Scientist: The target is the chaperone modulator CbpM from Alphaproteobacteria: MMRADEIVKAITALRRSDLDTWLSEKLIFAQEWEGEPIFSAMECARIRLICMLRYELEIDPETLPVVLSLVDQLYQTRQRLLSLAAAVAAQDESVQAAVFASLGRECGSACKKDPVSGVIGV

The starting minibinder is: DFEFLIRINDAMLRAFEEFFRILRRRRRRGEGTSEERRREFREFLRFMRSMLSFLRSFLARFR

Structure prediction before any mutation:
């Protein structure tokens, strides 16, 4: 866990006013320790990502919530897929086969076919 | 096949990382303008949002 003044020192480009703005806009979240904001390792990584996007790449402030939302949704979707896979594995084989056949049919073209830029689709 | 969908989801996360790496390299080299970088970034996000929407449509069938 790191305090806000420690993070500002650790990240040269980061200004305390920007950190406070992102907190107020709910782009990052702090826990509280003895009346001061503290940040987990995950939130520190999120702060470093925001700094790279805003200061280094100069991405618009309006685009920042979209990026963070998409990344958050990818992690959430991953957890839902793992949970669903576990739930299906607990069912009999005929139910499992029907589920997998339906999913395979829906996903098949993305997985097999694009030699030009298949890396993104795989 | 849920494993396949998880691999696609992980590939999308890696695509974010790779895209950031490419943009940072171009910024360091002075290649392109800030406006071109912002436009390319928005197009990438539109593509990723479409792919995520597609993945989430599969998940909605198993509520």
């Amino acid at each position: 866990m790191m305090r806000a003044d420690e993070i500002v020192k650790a990240i040269t480009a980061l200004r305390r006013s920007d950190l406070d703005t992102w907190l107020s806009e709910k782009l990052i979240f702090a826990q509280e320790w003895e009346g001061e904001p503290i940040f987990s390792a995950m939130e520190c990584a999120r702060i470093r990502l925001i700094c790279m996007l805003r200061y280094e790449l100069e991405i618009d402030p309006e685009t920042l919530p979209v990026v963070l939302s998409l990344v958050d949704q990818l992690y959430q979707t991953r957890q839902r897929l793992l949970s669903l896979a576990a739930a299906v594995a607990a069912q009999d084989e005929s139910v499992q086969a029907a589920v997998f056949a339906s999913l395979g049919r829906e996903c098949g073209s993305a997985c097999k076919k694009d030699p030009v830029s298949g890396v993104i689709g795989v | 096949d849920f494993e396949f969908l998880i691999r696609i989801n992980d590939a999308m996360l890696r695509a974010f990382e790779e895209f950031f790496r490419i943009l940072r390299r171009r910024r360091r080299r002075g290649e392109g303008t800030s406006e071109e970088r912002r436009r390319e970034f928005r197009e990438f996000l539109r593509f990723m949002r479409s792919m995520l929407s597609f993945l989430r449509s599969f998940l909605a069938r198993f509520r």

Colleague: All structures and binding effects here are computed predictions, not experimental findings.

Scientist: Does changing binder aspartate 1 to glutamate, arginine 24 to isoleucine and arginine 56 to phenylalanine reduce binding?

Colleague: Yes, predicted binding falls sharply. Ile24 keeps the same neighbours but loses the salt bridge to target Glu56, and Phe56 cannot hydrogen-bond to target Gln73. Either loss could contribute.

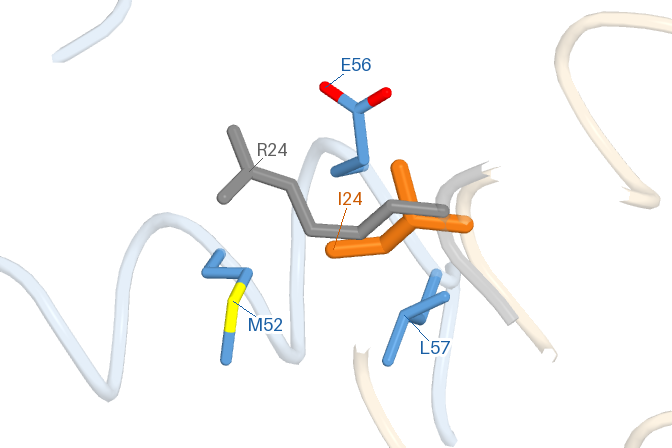
Arginine 24 to isoleucine beside Met52, Glu56 and Leu57, with the old side chain gray, the new orange and target residues blue. Throughout, dashed lines are the polar contacts of just the one model drawn; the description keeps to bonds found in a majority of the models.

Scientist: Does isoleucine 6 to phenylalanine, with phenylalanine 20 to methionine and phenylalanine 62 to valine, lose or gain affinity?

Colleague: Neither, by prediction. Phe6 adds target Arg78, Met20 trades target Leu49 and Met52 for Leu57, and Val62 loses its contacts. Gains and losses may cancel.

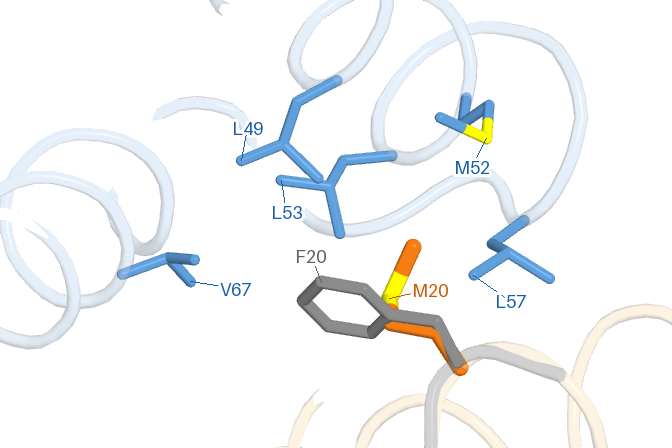
Phenylalanine 20 to methionine, near target Leu49, Met52, Leu53 and Leu57.

Scientist: Is binding enhanced by aspartate 10 to glutamate and arginine 37 to phenylalanine?

Colleague: No, predicted binding is greatly diminished, and the binder cannot be placed reliably. Asp10 pairs with target Arg78, and Arg37 with target Glu58. Glutamate keeps its charge while phenylalanine has none, so I suspect position 37, though neither replacement appears alone.

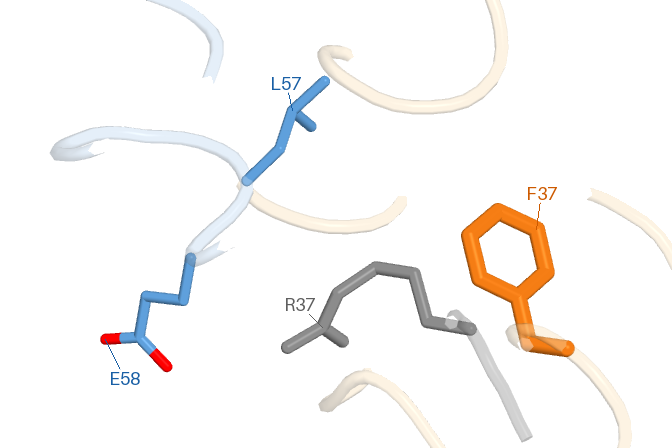
Arginine 37 to phenylalanine, near target Leu57 and Glu58.

Scientist: Do isoleucine 6 to leucine and serine 34 to alanine reduce binding?

Colleague: No, they increase predicted binding, and this mutant becomes the parent sequence. Leu6 keeps target Leu81 and Leu82 and also reaches Arg78, while Ala34 gives up a hydrogen bond to target Glu58. Both new residues favor helices, which may help.

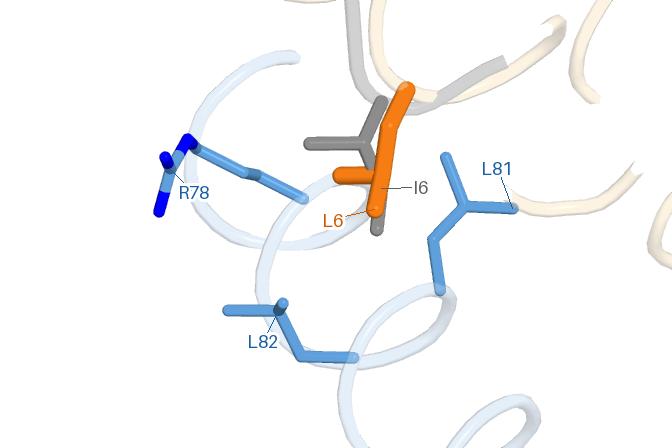
Isoleucine 6 to leucine, near target Arg78, Leu81 and Leu82.

Scientist: Is affinity lost or gained with phenylalanine 4 to serine, phenylalanine 19 to tyrosine and phenylalanine 62 to alanine?

Colleague: Neither is predicted. None of these positions holds a steady target contact in the parent sequence or the mutant, which probably explains the tolerance.

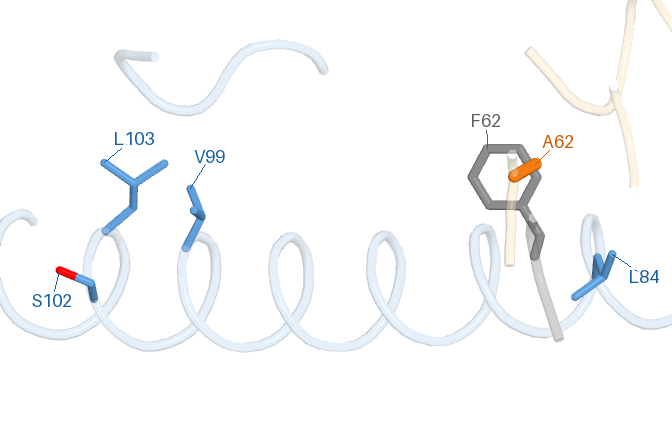
Phenylalanine 62 to alanine, with target Leu84, Val99, Ser102 and Leu103.

Scientist: Do arginine 21 to asparagine, phenylalanine 47 to alanine and phenylalanine 62 to tyrosine enhance binding?

Colleague: No, modelled binding is essentially unaltered. Positions 21 and 47 stay off the interface, and Tyr62 reaches target Leu103 without evident benefit.

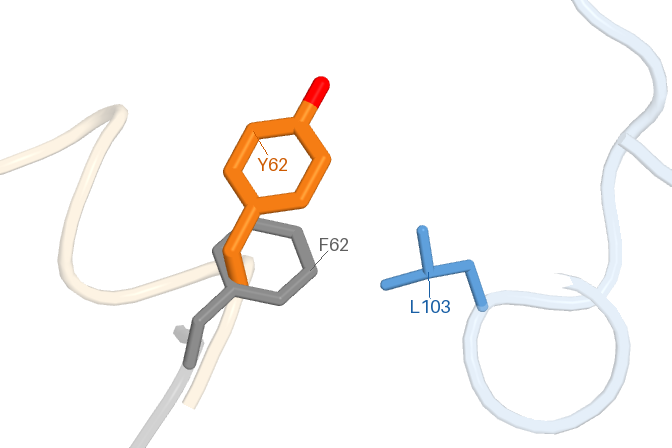
Phenylalanine 62 to tyrosine near target Leu103, with the old binder overlaid on the new pose.

Scientist: Do arginine 49 to phenylalanine and leucine 59 to valine reduce binding?

Colleague: Yes, predicted binding drops. Phe49 adds target Val66, and Val59 swaps target Thr77 for Arg80. However, binder Phe16 and Leu52 lose target Leu74, and binder Leu45 loses target Leu70, suggesting a looser hydrophobic fit.

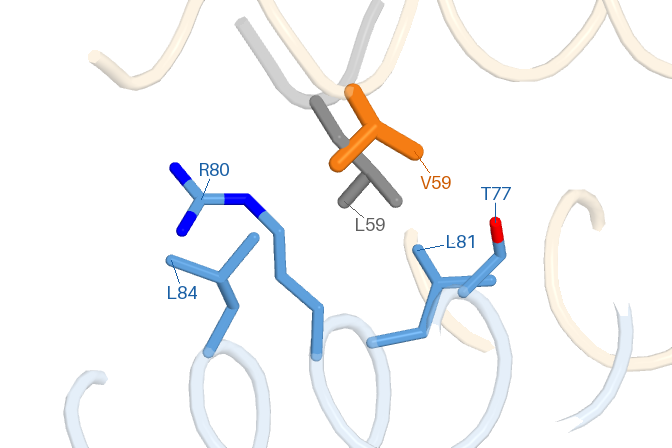
Leucine 59 to valine, near target Thr77, Arg80, Leu81 and Leu84.

Scientist: Compared with the parent sequence, does aspartate 1 to glutamate plus leucine 52 to tyrosine lose or gain affinity?

Colleague: It loses predicted affinity. Position 1 stays unengaged, while Tyr52 adds target Leu70 and hydrogen bonds to target Thr77 and the Gln73 backbone. Binder Leu45 and Arg49 lose that same leucine, so the ring may crowd its neighbours.

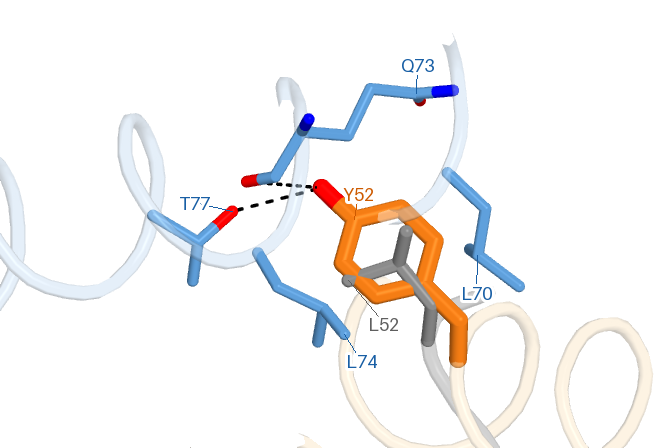
Leucine 52 to tyrosine, near target Leu70, Gln73, Leu74 and Thr77.

Scientist: Is binding enhanced by leucine 6 to alanine and phenylalanine 44 to methionine?

Colleague: No, computed binding is much weaker. Ala6 keeps target Leu81 but loses Arg78 and Leu82, probably leaving a gap. Position 44 stays off the interface, though it could affect the binder's fold.

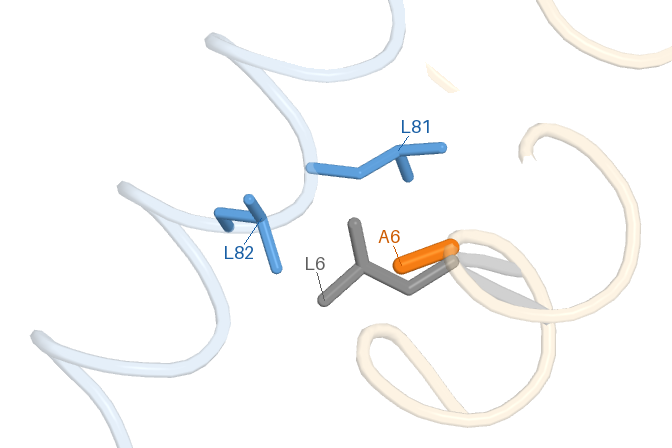
Leucine 6 to alanine near target Leu81 and Leu82, with the old binder overlaid on the new pose.

Scientist: Do isoleucine 8 to leucine, glutamate 17 to aspartate and phenylalanine 19 to proline reduce binding?

Colleague: Yes, drastically in the prediction, which finds no trustworthy arrangement. None of the original residues steadily touches the target. Tyrosine is tolerated at 19, but proline lacks a backbone hydrogen-bond donor and may break the first helix.

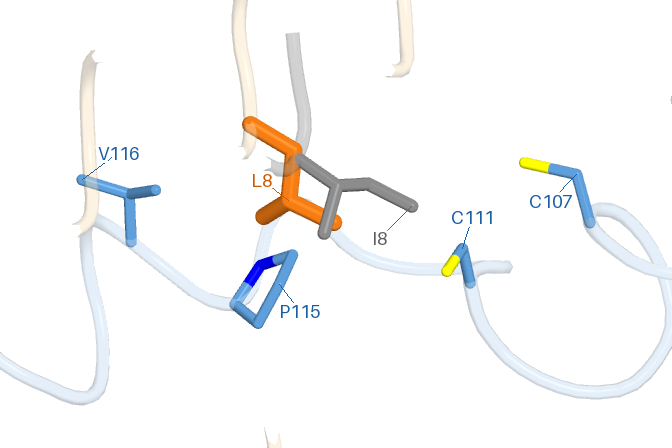
Isoleucine 8 to leucine, with target Cys107, Cys111, Pro115 and Val116.

Scientist: Would arginine 21 to tyrosine and arginine 27 to tyrosine lose or gain affinity?

Colleague: A large loss is expected. Position 21 remains off the interface. Tyr27 still touches target Glu56, but loses the hydrogen bond to its backbone and the salt bridge to target Glu58, the likelier cause.

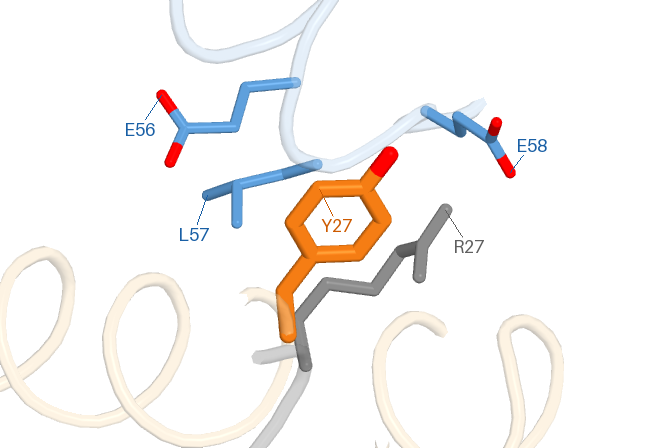
Arginine 27 to tyrosine, near target Glu56, Leu57 and Glu58.

Scientist: Do arginine 14 to valine, phenylalanine 16 to histidine and arginine 24 to threonine enhance binding?

Colleague: No, predicted binding is severely diminished. Val14 makes no steady contact, polar His16 only grazes the hydrophobic patch at target Val71, and Thr24 loses the salt bridge to target Glu56. The binder shifts, and its Arg37 lets go too, so several losses may combine.

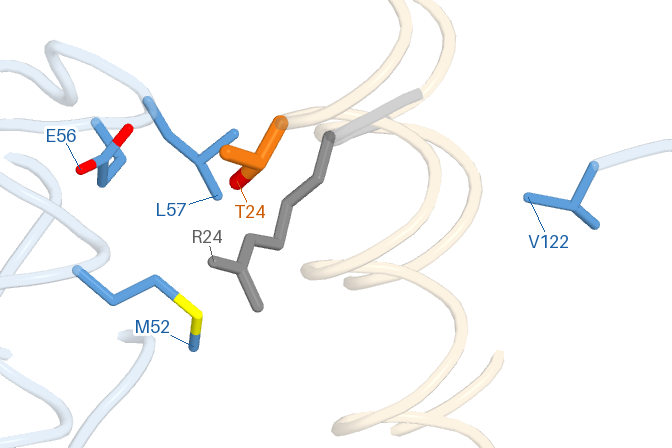
Arginine 24 to threonine, near target Met52, Glu56 and Leu57.

Scientist: Do leucine 13 to isoleucine, glutamate 17 to tryptophan and phenylalanine 20 to leucine reduce binding?

Colleague: No, predicted binding increases, making this the parent sequence. Ile13 keeps target Leu74 and Tyr75. Unlike the glutamate, Trp17 engages the target, resting against Leu49 and hydrogen-bonding to Tyr75. Leu20 keeps target Met52 but releases Leu49 and Leu53. The smaller residue may make room for tryptophan, though no replacement earns the credit alone.

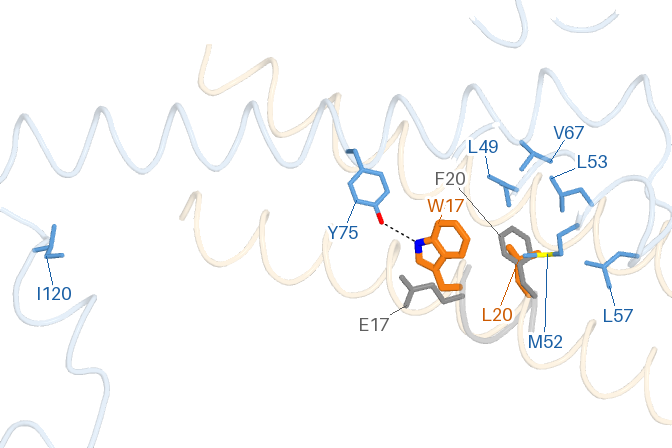
Phenylalanine 20 to leucine and glutamate 17 to tryptophan, near target Leu49, Met52, Leu53 and Tyr75.

Scientist: Is affinity lost or gained with phenylalanine 16 to tyrosine and leucine 59 to proline?

Colleague: Predicted affinity falls steeply. Tyr16 keeps its contacts and adds a hydrogen bond to the backbone of target Val67. Pro59, however, nearly loses target Leu81 and may distort the second helix.

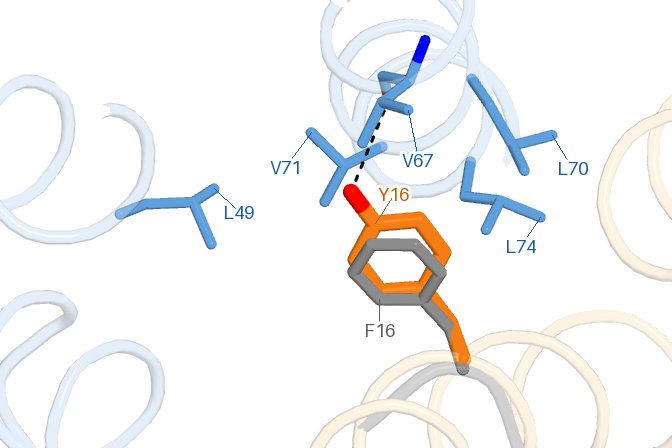
Phenylalanine 16 to tyrosine, near target Val67, Leu70 and Val71.

Scientist: Is binding enhanced by phenylalanine 16 to arginine and arginine 42 to phenylalanine?

Colleague: No, it is predicted to be far weaker, with no dependable placement. Arg16 would bring charge to target Val67, Leu70 and Val71, while Phe42 cannot keep the salt bridge to target Asp60. Both look like chemical mismatches.

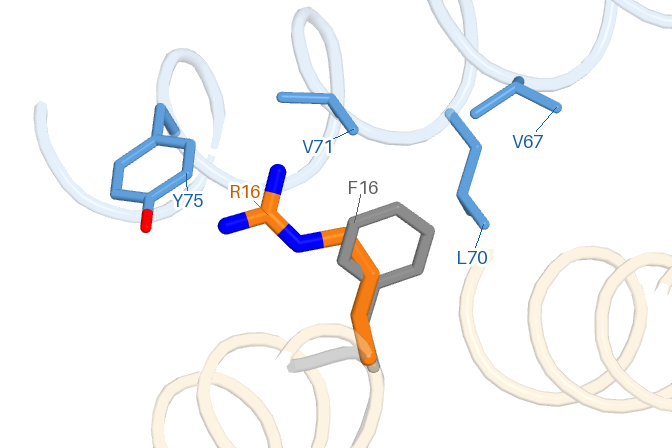
Phenylalanine 16 to arginine near target Val67, Leu70 and Val71, with the mutant overlaid on the earlier pose.

Scientist: Do phenylalanine 16 to leucine, leucine 23 to asparagine and arginine 63 to leucine reduce binding?

Colleague: No, modelled binding holds, and the parent sequence stays. Leu16 only brushes the hydrophobic patch, Asn23 keeps target Leu57, and Leu63 gains target Leu84, perhaps compensating. A ring at 16 seems dispensable in this combination.

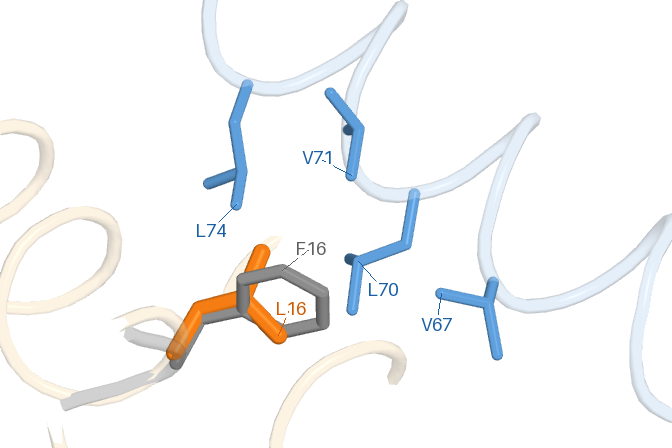
Phenylalanine 16 to leucine, near target Val67, Leu70, Val71 and Leu74.

Scientist: Does methionine 12 to arginine with leucine 59 to alanine lose or gain affinity?

Colleague: It loses heavily in the prediction. Arg12 nearly leaves target Leu74, Ala59 no longer reaches target Leu81, and binder Asn9 loses contacts too. These leucines appear to need hydrophobic cover.

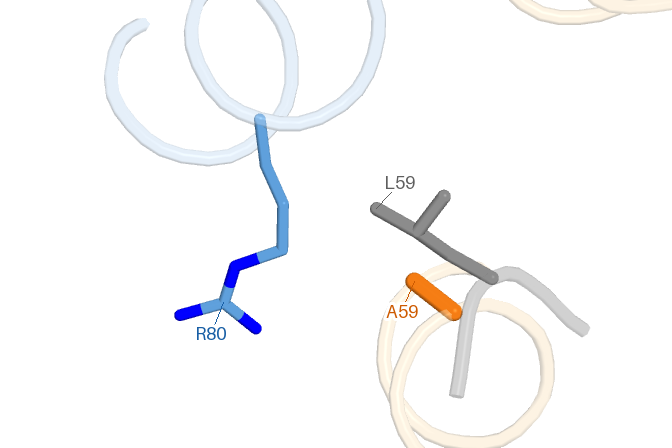
Leucine 59 to alanine near target Arg80, with the old binder overlaid on the new pose.

Scientist: Which design is best overall?

Colleague: The one combining Leu6, Ile13, Trp17, Leu20 and Ala34, confidently modelled and predicted to bind far better than the start: DFEFLLRINDAMIRAFWEFLRILRRRRRRGEGTAEERRREFREFLRFMRSMLSFLRSFLARFR

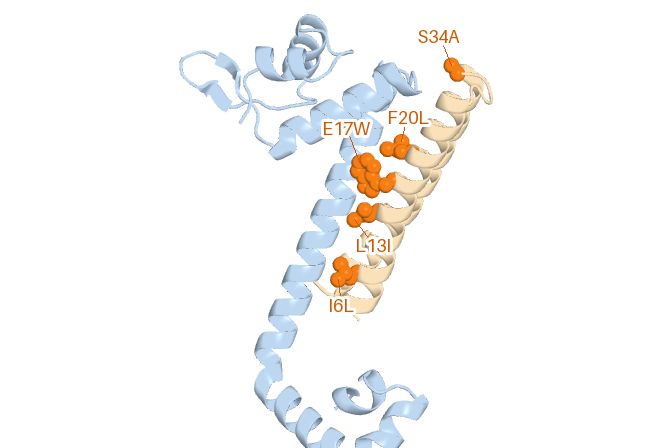
The final complex, with the target pale blue, the binder pale orange and side chains that differ from the start as orange spheres.

Scientist: What does this target want from a binder?

Colleague: The predictions favor hydrophobic side chains along the target's helices: binder Leu6 and Leu59 against target Leu81, binder Met12, Ile13 and Leu52 against target Leu74, and binder Phe16 and Phe41 around target Val67. They also favor binder Trp17, alongside Leu20, reaching target Leu49 and Tyr75.

Charge pairing completes the modelled interface. Binder arginines 24, 27, 37, 38 and 42 meet target Glu56, Glu58 and Asp60, while binder Asp10 meets target Arg78. Binder positions 4, 47 and 62 look permissive.

Although every mutant mixes replacements, the predictions argue against removing those salt bridges, shrinking 6 or 59, putting charge at 12 or 16, enlarging 52 to tyrosine, or placing proline in either helix.